A nanobody against a transposase zinc-binding domain protein

A tryptophan in a short loop, just ahead of a helix, is the landmark of this site on a transposase zinc-binding domain-containing protein from Actinobacteria bacterium 13_2_20CM_2_71_6. Near it lie small hydrophobic side chains, an aspartate and a proline-rich tail. All structures and binding effects described here are computed, not measured, and could be mistaken.

Target sequence: MTGGFSGDTAAVNPIAEIFDFAGQVTGQPPTRVEIQLAVRAVCVHAAESWQHGMFCANCHVRFPCRLHRWGCRVLAAAGWSEETVAAVCADFRRTGCPPWELPPTESGTA

Starting nanobody: QVQLVESGGGLVQPGRSLRLSCAASGYTSISYMMAWYRQAPGKQRELVASIFRSGITNYADSVKGRFTISRDNGKNTVYLQMNSLKPEDTAVYYCNVMIDGYWGQGTQVTVSS

This is the structural model for those sequences.
């Protein structure tokens, strides 16, 4: 009977851990620019299925890569849930519309 | 200039429904990420519902099954249908572009017996 501790990192969900700690984070909230970069990071560095497991679509290292993890930390600190991050990434992959860009405005003035 | 105007709030009894509207002007399209937030007195603003370009929606656990976000791109308007309202839904409701864009003044929803 060998049901003891497992060292298999494929069974660990490090993304869920990031969002579990978000309510304990103190300090200044992320800036608008940091949020934009974080949205880009999670969407571009998304999970991609390969024969040997999940890899980052941009870096080709094991998912989640450092930039995906950083983006999740920023968005968690900004009040986003893990579900919302997953949904925005899926929407980007389906539509190709970059969610980190602001919508076009009519006159081009802020 | 960009402007978001919320409307449709009011005073209602528990169990009743309200439909909030968010009219966006200054954008050529609202097919990007849009959300409704709410803020009760003395509490932090919280995400209530979001809708993405694709039409995929997400909801806070406290409102799932009761609230529905939708949008009419032809009218540059986002809606929040709120059914089975409870006193804990009392708050000022705001719509927003999710990448911390522009905020309106909000619309008050009060649920009281």
């Amino acid at each position: 009977m060998t049901g003891g501790f497992s060292g298999d990192t494929a069974a660990v969900n490090p993304i869920a851990e990031i969002f579990d700690f978000a309510g304990q984070v103190t300090g200044q909230p992320p800036t608008r620019v940091e949020i934009q970069l974080a949205v880009r990071a999670v969407c571009v560095h998304a999970a991609e299925s390969w024969q040997h497991g999940m890899f980052c679509a941009n870096c080709h290292v094991r998912f989640p890569c450092r930039l995906h993890r950083w983006g999740c930390r920023v968005l968690a600190a900004a009040g986003w849930s893990e579900e919302t991050v997953a949904a925005v990434c899926a929407d980007f992959r389906r539509t190709g519309c970059p969610p980190w860009e602001l919508p076009p405005t009519e006159s081009g003035t802020a | 200039q960009v402007q978001l105007v919320e409307s449709g709030g009011g005073l209602v009894q528990p169990g009743r429904s309200l439909r909030l509207s968010c009219a966006a002007s200054g954008y050529t399209s609202i097919s990007y990420m849009m959300a409704w937030y709410r803020q009760a007195p003395g509490k932090q603003r919280e995400l209530v519902a979001s809708i993405f370009r694709s039409g995929i929606t997400n909801y806070a656990d406290s409102v799932k099954g009761r609230f529905t976000i939708s949008r009419d791109n032809g009218k540059n308007t986002v809606y929040l249908q709120m059914n089975s309202l409870k006193p804990e839904d009392t708050a000022v409701y705001y719509c927003n572009v999710m990448i911390d864009g522009y905020w309106g003044q909000g619309t008050q929803v009060t649920v009281s017996s």

Residues are numbered sequentially along each chain, not by an antibody convention. At the start, the binder's CDR1 follows the target's tail: G26 and T28 form backbone hydrogen bonds with E106 and P104, Y27 lies against P103 and T105, and Y32 against P103 and P104. Binder M33 reaches target V88 and P99. In CDR2, F52 covers A87, V88 and D91 of the target helix, and S54 hydrogen-bonds to D91. In CDR3, M98 meets the landmark W80, while I99 meets target P99 and W100.

Each trial makes its substitutions in the reference, the best design up to that point, and is compared with it. The starting nanobody is the first reference.

Trial 1. Y32→R in CDR1 is predicted to diminish binding. The tyrosine rests against target P103 and P104, whereas the arginine variant cannot be placed on the target with confidence. Aromatic rings pair well with proline rings, and a flexible, charged side chain is probably a poor replacement for that flat surface. The reference keeps Y32.

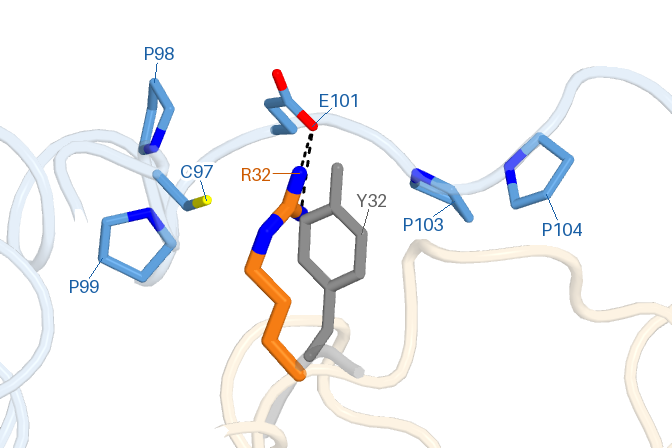
Y32→R near target P99, P103 and P104, with the old side chain in gray, the new one in orange and target residues in blue. These views use one predicted model apiece and draw its polar contacts as dashes; the text follows the consensus of the predictions, so the two can differ.

Trial 2. T28→N in CDR1 with I56→V in CDR2 leaves predicted binding about the same. Binder T28 has a backbone hydrogen bond to target P104 and leans on E106, while N28 only grazes P104 and T109. I56 has no consistent contact, and V56 just brushes target D91 and R94. Loosening this hold on the tail seems to cost little, although the paired changes could offset each other. Neither is kept.

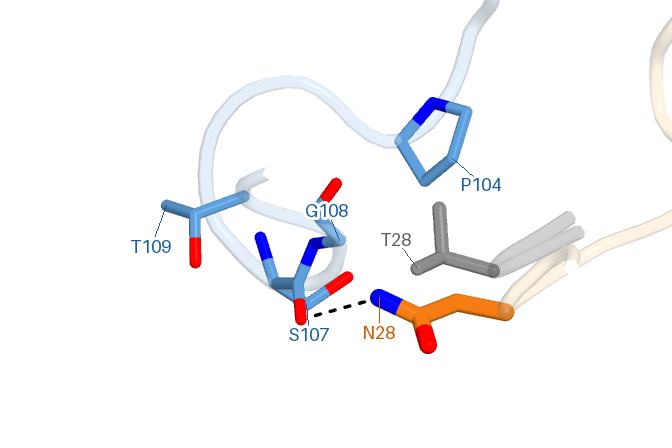
T28→N beside target P104, S107, G108 and T109, with the old binder superimposed on the new pose.

Trial 3. Combining M33→Y in CDR1 with S54→N in CDR2 gives a poorer predicted binder. In the reference, the methionine fits against target V88 and P99 and the serine hydrogen-bonds to D91; the variant has no reliable pose. A rigid ring may be too bulky at position 33, and asparagine may not reproduce the serine's geometry, but the two effects cannot be separated. The reference stands.

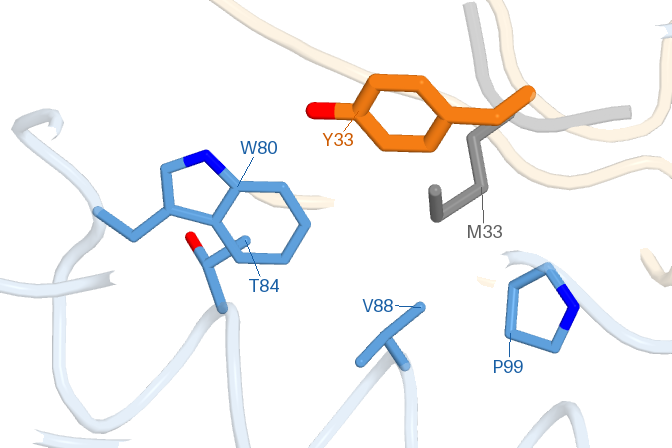
M33→Y among target W80, T84, V88 and P99, with the variant overlaid on the earlier design's pose.

Trial 4. S29→K and Y32→E, both in CDR1, are together predicted to diminish binding. Binder S29 only skims target P103, so the more obvious loss is the Y32 ring against P103 and P104. No dependable pose emerges to show the new contacts. With both charges now tried at position 32, a need for the ring is plausible, though the lysine may share the blame here. Both substitutions are dropped.

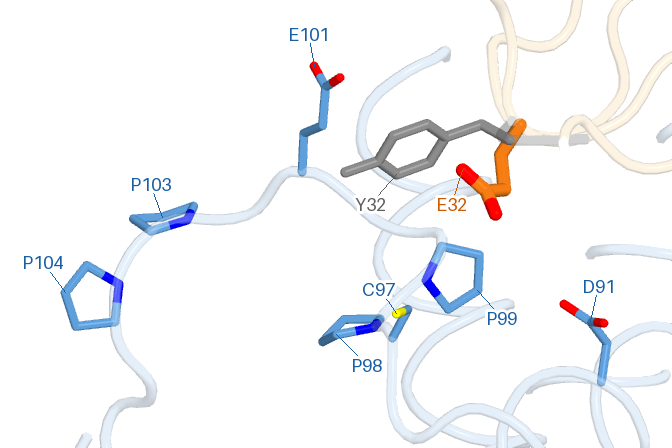
Y32→E with target D91, P99, E101, P103 and P104.

Trial 5. The CDR1 variant carrying Y32→I and M33→W is a poorer predicted binder. It replaces the side chains that meet target P103 and P104 and target V88 and P99, respectively, and its placement is uncertain. Isoleucine is hydrophobic but lacks tyrosine's flat face and hydroxyl, while tryptophan is much wider than methionine. Either mismatch could account for the result, and the reference is unchanged.

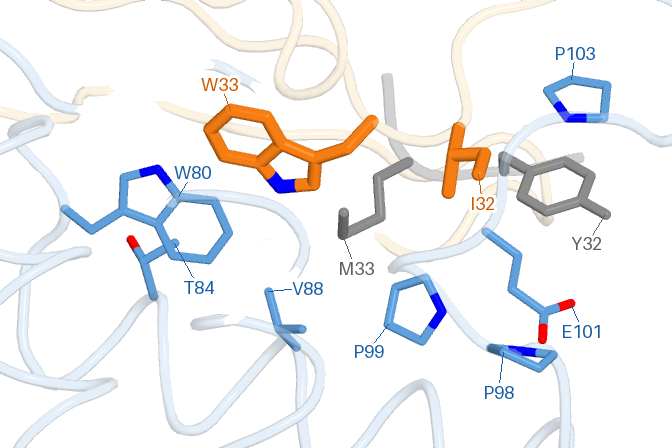
Y32→I and M33→W near target W80, T84, V88, P99 and P103.

Trial 6. G26→L in CDR1 plus R53→L in CDR2 is predicted to diminish binding. The glycine's backbone hydrogen-bonds with that of target E106, and the arginine makes only glancing contact with D91 and C97. The double variant does not settle into a credible pose. Glycine allows backbone angles that leucine resists, and removing a positive charge near D91 could also matter. Neither leucine is retained.

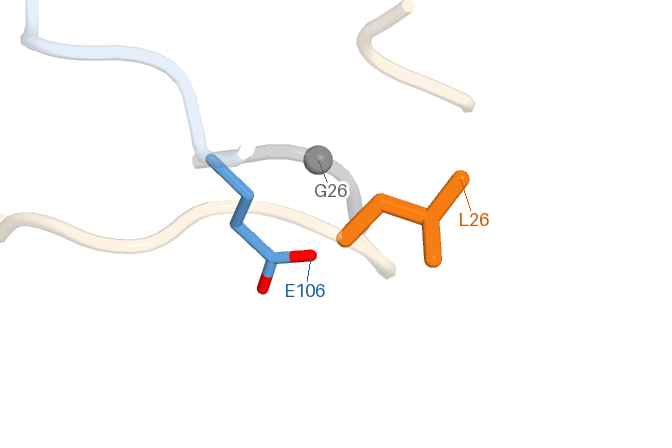
G26→L beside target E106, with the variant superimposed on the earlier design's pose.

Trial 7. Two lysines in CDR2, F52→K and S54→K, make a poorer predicted binder. The phenylalanine's cover over target A87, V88 and D91 is removed along with the serine's hydrogen bond to D91, and no trustworthy pose results. Lysine might seem a natural partner for an aspartate, but the neighboring helix surface is nonpolar and target R94 is close by. That setting may not suit added positive charge. The reference stays.

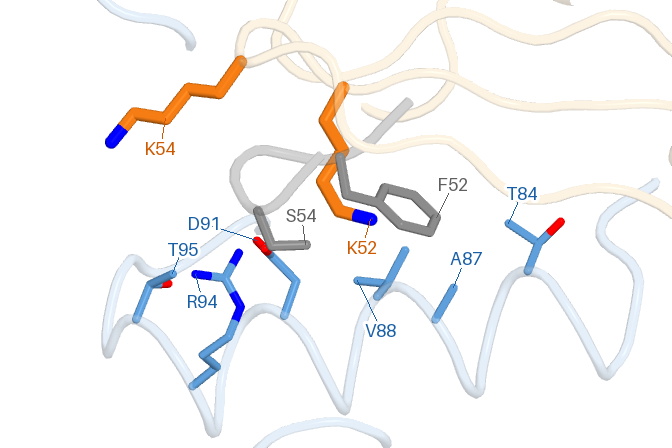
F52→K and S54→K facing target A87, V88, D91 and R94.

Trial 8. Predicted binding diminishes with G26→F in CDR1 and F52→W in CDR2. The original residues meet the backbone of target E106 and the helix at A87, V88 and D91, respectively; the modelled variant has no well-defined position. Both changes add bulk, which could distort CDR1 or hold CDR2 off the helix. Neither is carried forward.

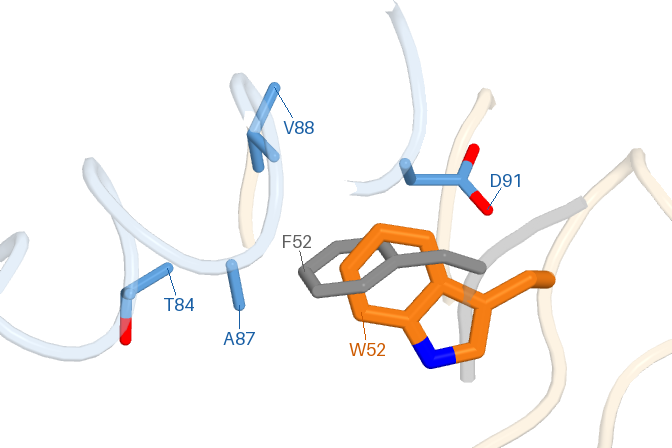
F52→W next to target T84, A87, V88 and D91.

Trial 9. R53→E with N58→Y, both in CDR2, is predicted to diminish binding. The original side chains are peripheral, R53 brushing target D91 and C97, and N58 brushing E83, T84 and A87. Such light contacts do not by themselves explain why the variant lacks a convincing pose. Repulsion between the new glutamate and D91 is one possibility, and crowding by the tyrosine is another. The reference holds.

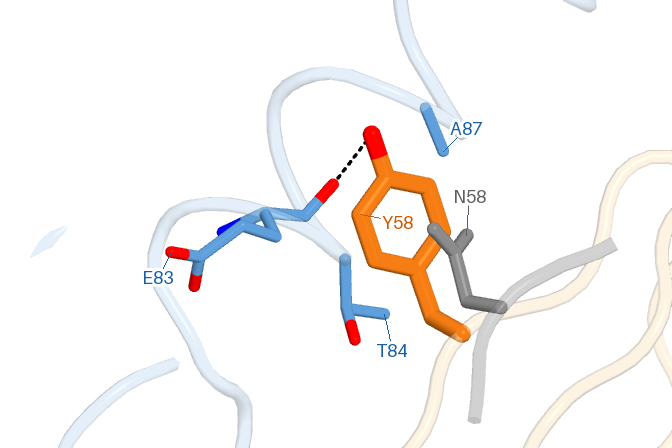
N58→Y alongside target E83, T84 and A87.

Trial 10. G26→L in CDR1 paired with I99→M in CDR3 yields a poorer predicted binder. In the reference, G26 bonds to the backbone of target E106 and I99 sits against target P99 and W100. The variant's pose is unresolved. Every replacement of G26 has accompanied a decline, which suggests that glycine suits the loop, but it has never been changed alone. The cost of methionine is likewise unknown, and both are discarded.

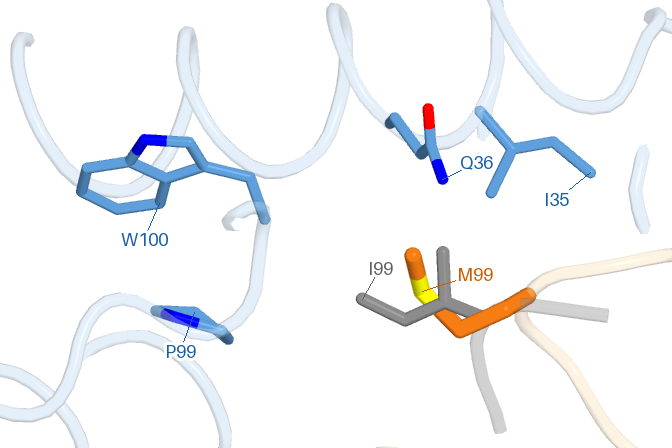
I99→M among target I35, Q36, P99 and W100.

Trial 11. M33→L in CDR1 together with T57→A in CDR2 is predicted to boost binding. Where methionine presses on target V88 and P99, leucine lightly touches W80, T84 and V88. Position 57 has no consistent contact before or after. The larger change is a shift in pose. Binder Y32 leaves target P103, settles against P99 and hydrogen-bonds to D91, and framework Y37 gains a hydrogen bond to the backbone of target G79. Meanwhile, binder Y27 loses P103, and T28 loses its backbone bond with P104.

The nanobody thus trades part of its grip on the tail for polar anchors on the helix and the W80 loop. A shorter side chain at position 33 may permit this, consistent with the poorer results for variants bearing tyrosine or tryptophan there, although A57 cannot be ruled out as a contributor. This design becomes the reference.

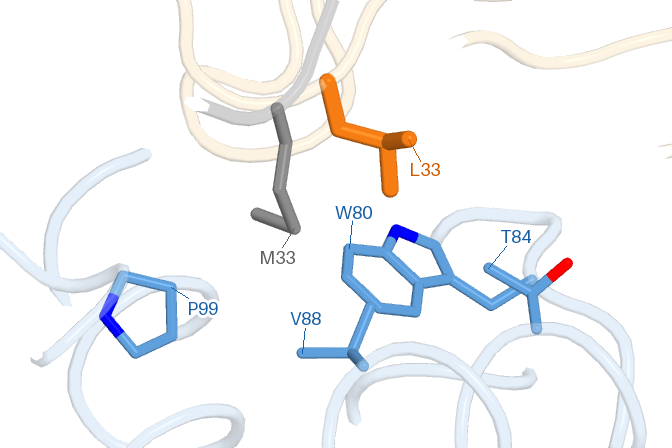
M33→L with target W80, T84, V88 and P99.

Trial 12. Adding I30→N in CDR1 and G101→N in CDR3 produces a better predicted binder. Position 30 makes no lasting target contact with either residue. Binder G101 only grazes target I35, whereas N101 lies against both R32 and I35. The asparagine supplies surface that glycine lacks, and its polar end is compatible with an arginine neighbor. That is the likelier source of the gain, though neither substitution is tested alone. Both enter the reference.

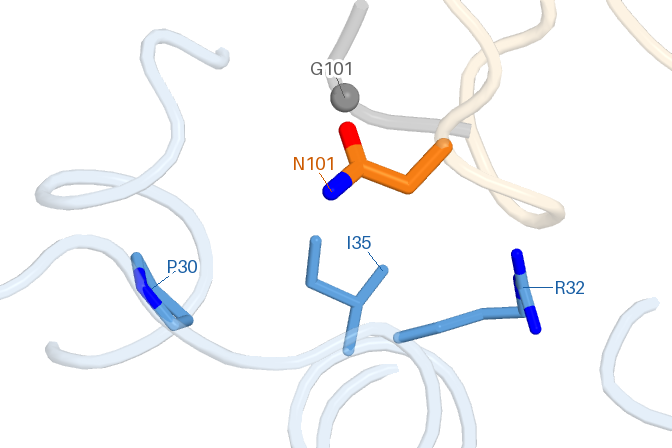
G101→N near target P30, R32 and I35.

Trial 13. On its own, I99→Y in CDR3 is predicted to diminish binding sharply. In the current reference, the isoleucine nestles among target Q36, V39, W80 and P99. With tyrosine, the complex can no longer be modelled with confidence. This largely hydrophobic pocket appears to fit a compact, branched side chain, with little room for a long ring ending in a hydroxyl. I99 stays.

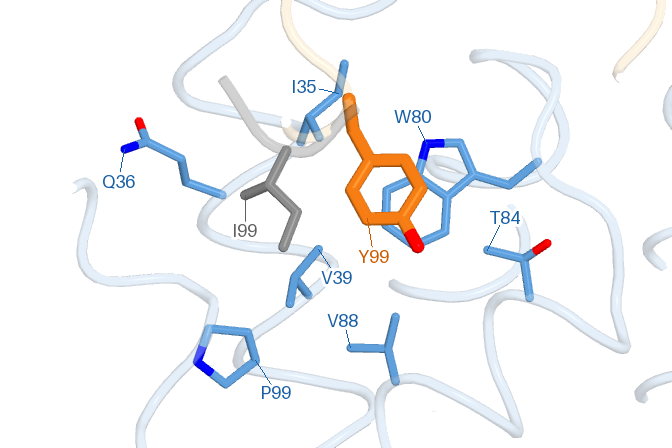
I99→Y among target Q36, V39, W80 and P99, with the variant overlaid on the earlier design's pose.

Trial 14. Y27→W in CDR1 with F52→R in CDR2 is a far poorer predicted binder. Y27 contacts target P103 and T105 in this reference, but W27 only skims T105. R52 gives up the phenylalanine's packing against A87 and V88, while forming a salt bridge with D91 and a hydrogen bond to the A87 backbone. Binder N101 also gains a hydrogen bond to the backbone of target P30. Elsewhere, packing is lost between binder T28 and target T105, Y32 and D91, and M98 and T84.

The new polar bonds apparently do not repay the lost fit, perhaps because exposed polar groups already interact well with water. How much each substitution costs is unclear, and neither is kept.

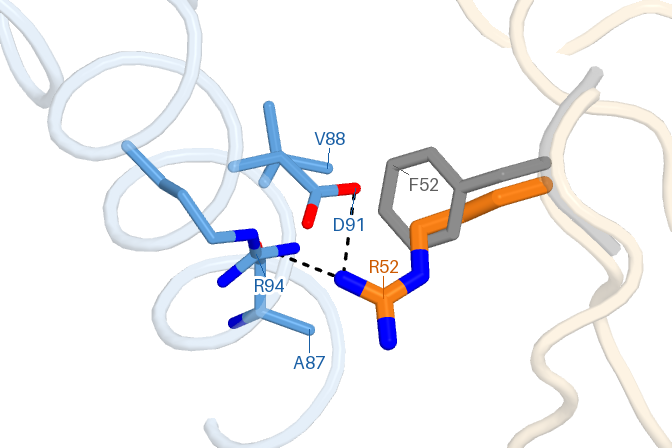
F52→R facing target A87, V88, D91 and R94.

Trial 15. F52→L alone in CDR2 is predicted to boost binding. Leucine keeps the contacts with target A87 and D91 but gives up V88. In exchange, binder L33 closes against target T84, and framework L47 against W80 and S81. A smaller nonpolar side chain seems to let the nanobody sit closer to the helix and the loop before it. This also fits the poorer variants containing lysine, arginine or tryptophan here. The reference now includes L52.

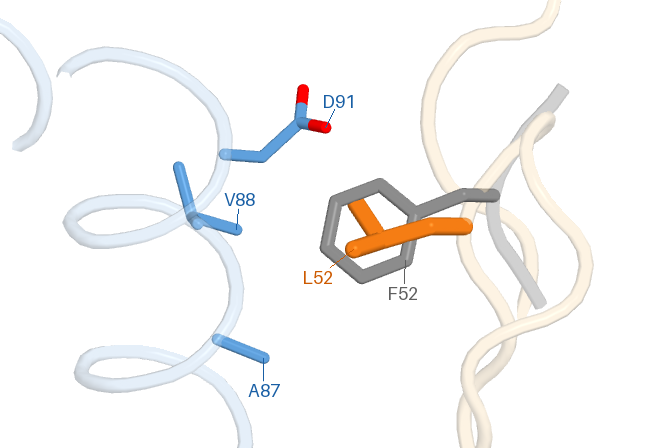
F52→L beside target A87, V88 and D91.

Trial 16. S54→T in CDR2 makes no appreciable difference to predicted binding. By now the serine no longer hydrogen-bonds to target D91 and only brushes R94. Threonine lightly touches both, so its extra methyl group appears to be tolerated at the rim without adding much. The reference keeps S54.

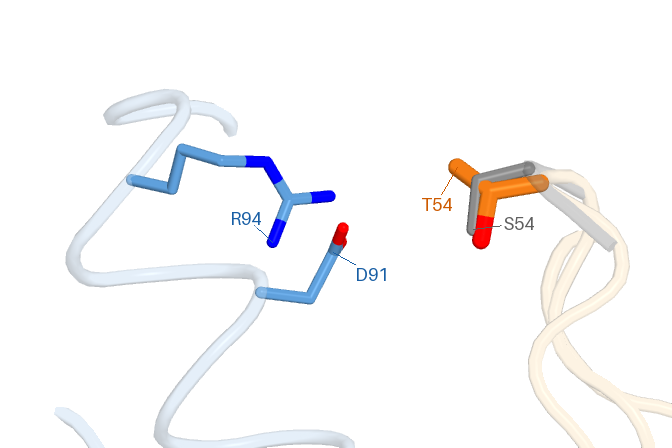
S54→T near target D91 and R94.

The best design overall comes from trial 15 and carries I30→N, M33→L, F52→L, T57→A and G101→N. It is a far better predicted binder than the starting nanobody, and its interface is modelled with confidence.

Final nanobody: QVQLVESGGGLVQPGRSLRLSCAASGYTSNSYLMAWYRQAPGKQRELVASILRSGIANYADSVKGRFTISRDNGKNTVYLQMNSLKPEDTAVYYCNVMIDNYWGQGTQVTVSS

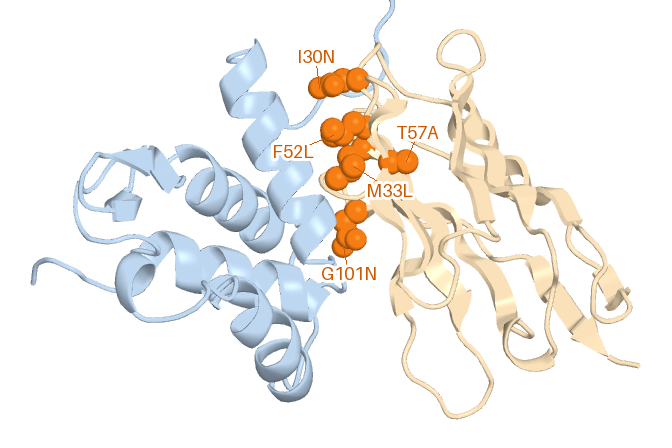
The whole final complex, with the target in pale blue, the binder in pale orange and side chains that differ from the start as orange spheres.

For this target, the predictions favor nonaromatic, hydrophobic side chains around W80 and the adjoining helix. Binder L33 and M98 meet target W80 and T84, L47 meets W80 and S81, L52 covers A87 and D91, and I99 fits against V39, W80 and P99. Position 32 favors tyrosine, whose ring lies against target V88 and P99 while it hydrogen-bonds to D91.

Uncharged polar groups secure the edges. Binder Y37 hydrogen-bonds to the backbone of target G79, S50 to T84, and T28 to the backbone of P104. In CDR3, Y102 and the backbone of D100 bond to target R32, while N101 rests against I35.

The clearest things to avoid are tyrosine at binder position 99 and arginine at 32. Evidence from paired substitutions also argues, less firmly, against large rings at 33, tryptophan or positive charge at 52, and replacing G26. Overall, the predictions favor a close fit across the site over added bulk or a salt bridge gained at the expense of packing.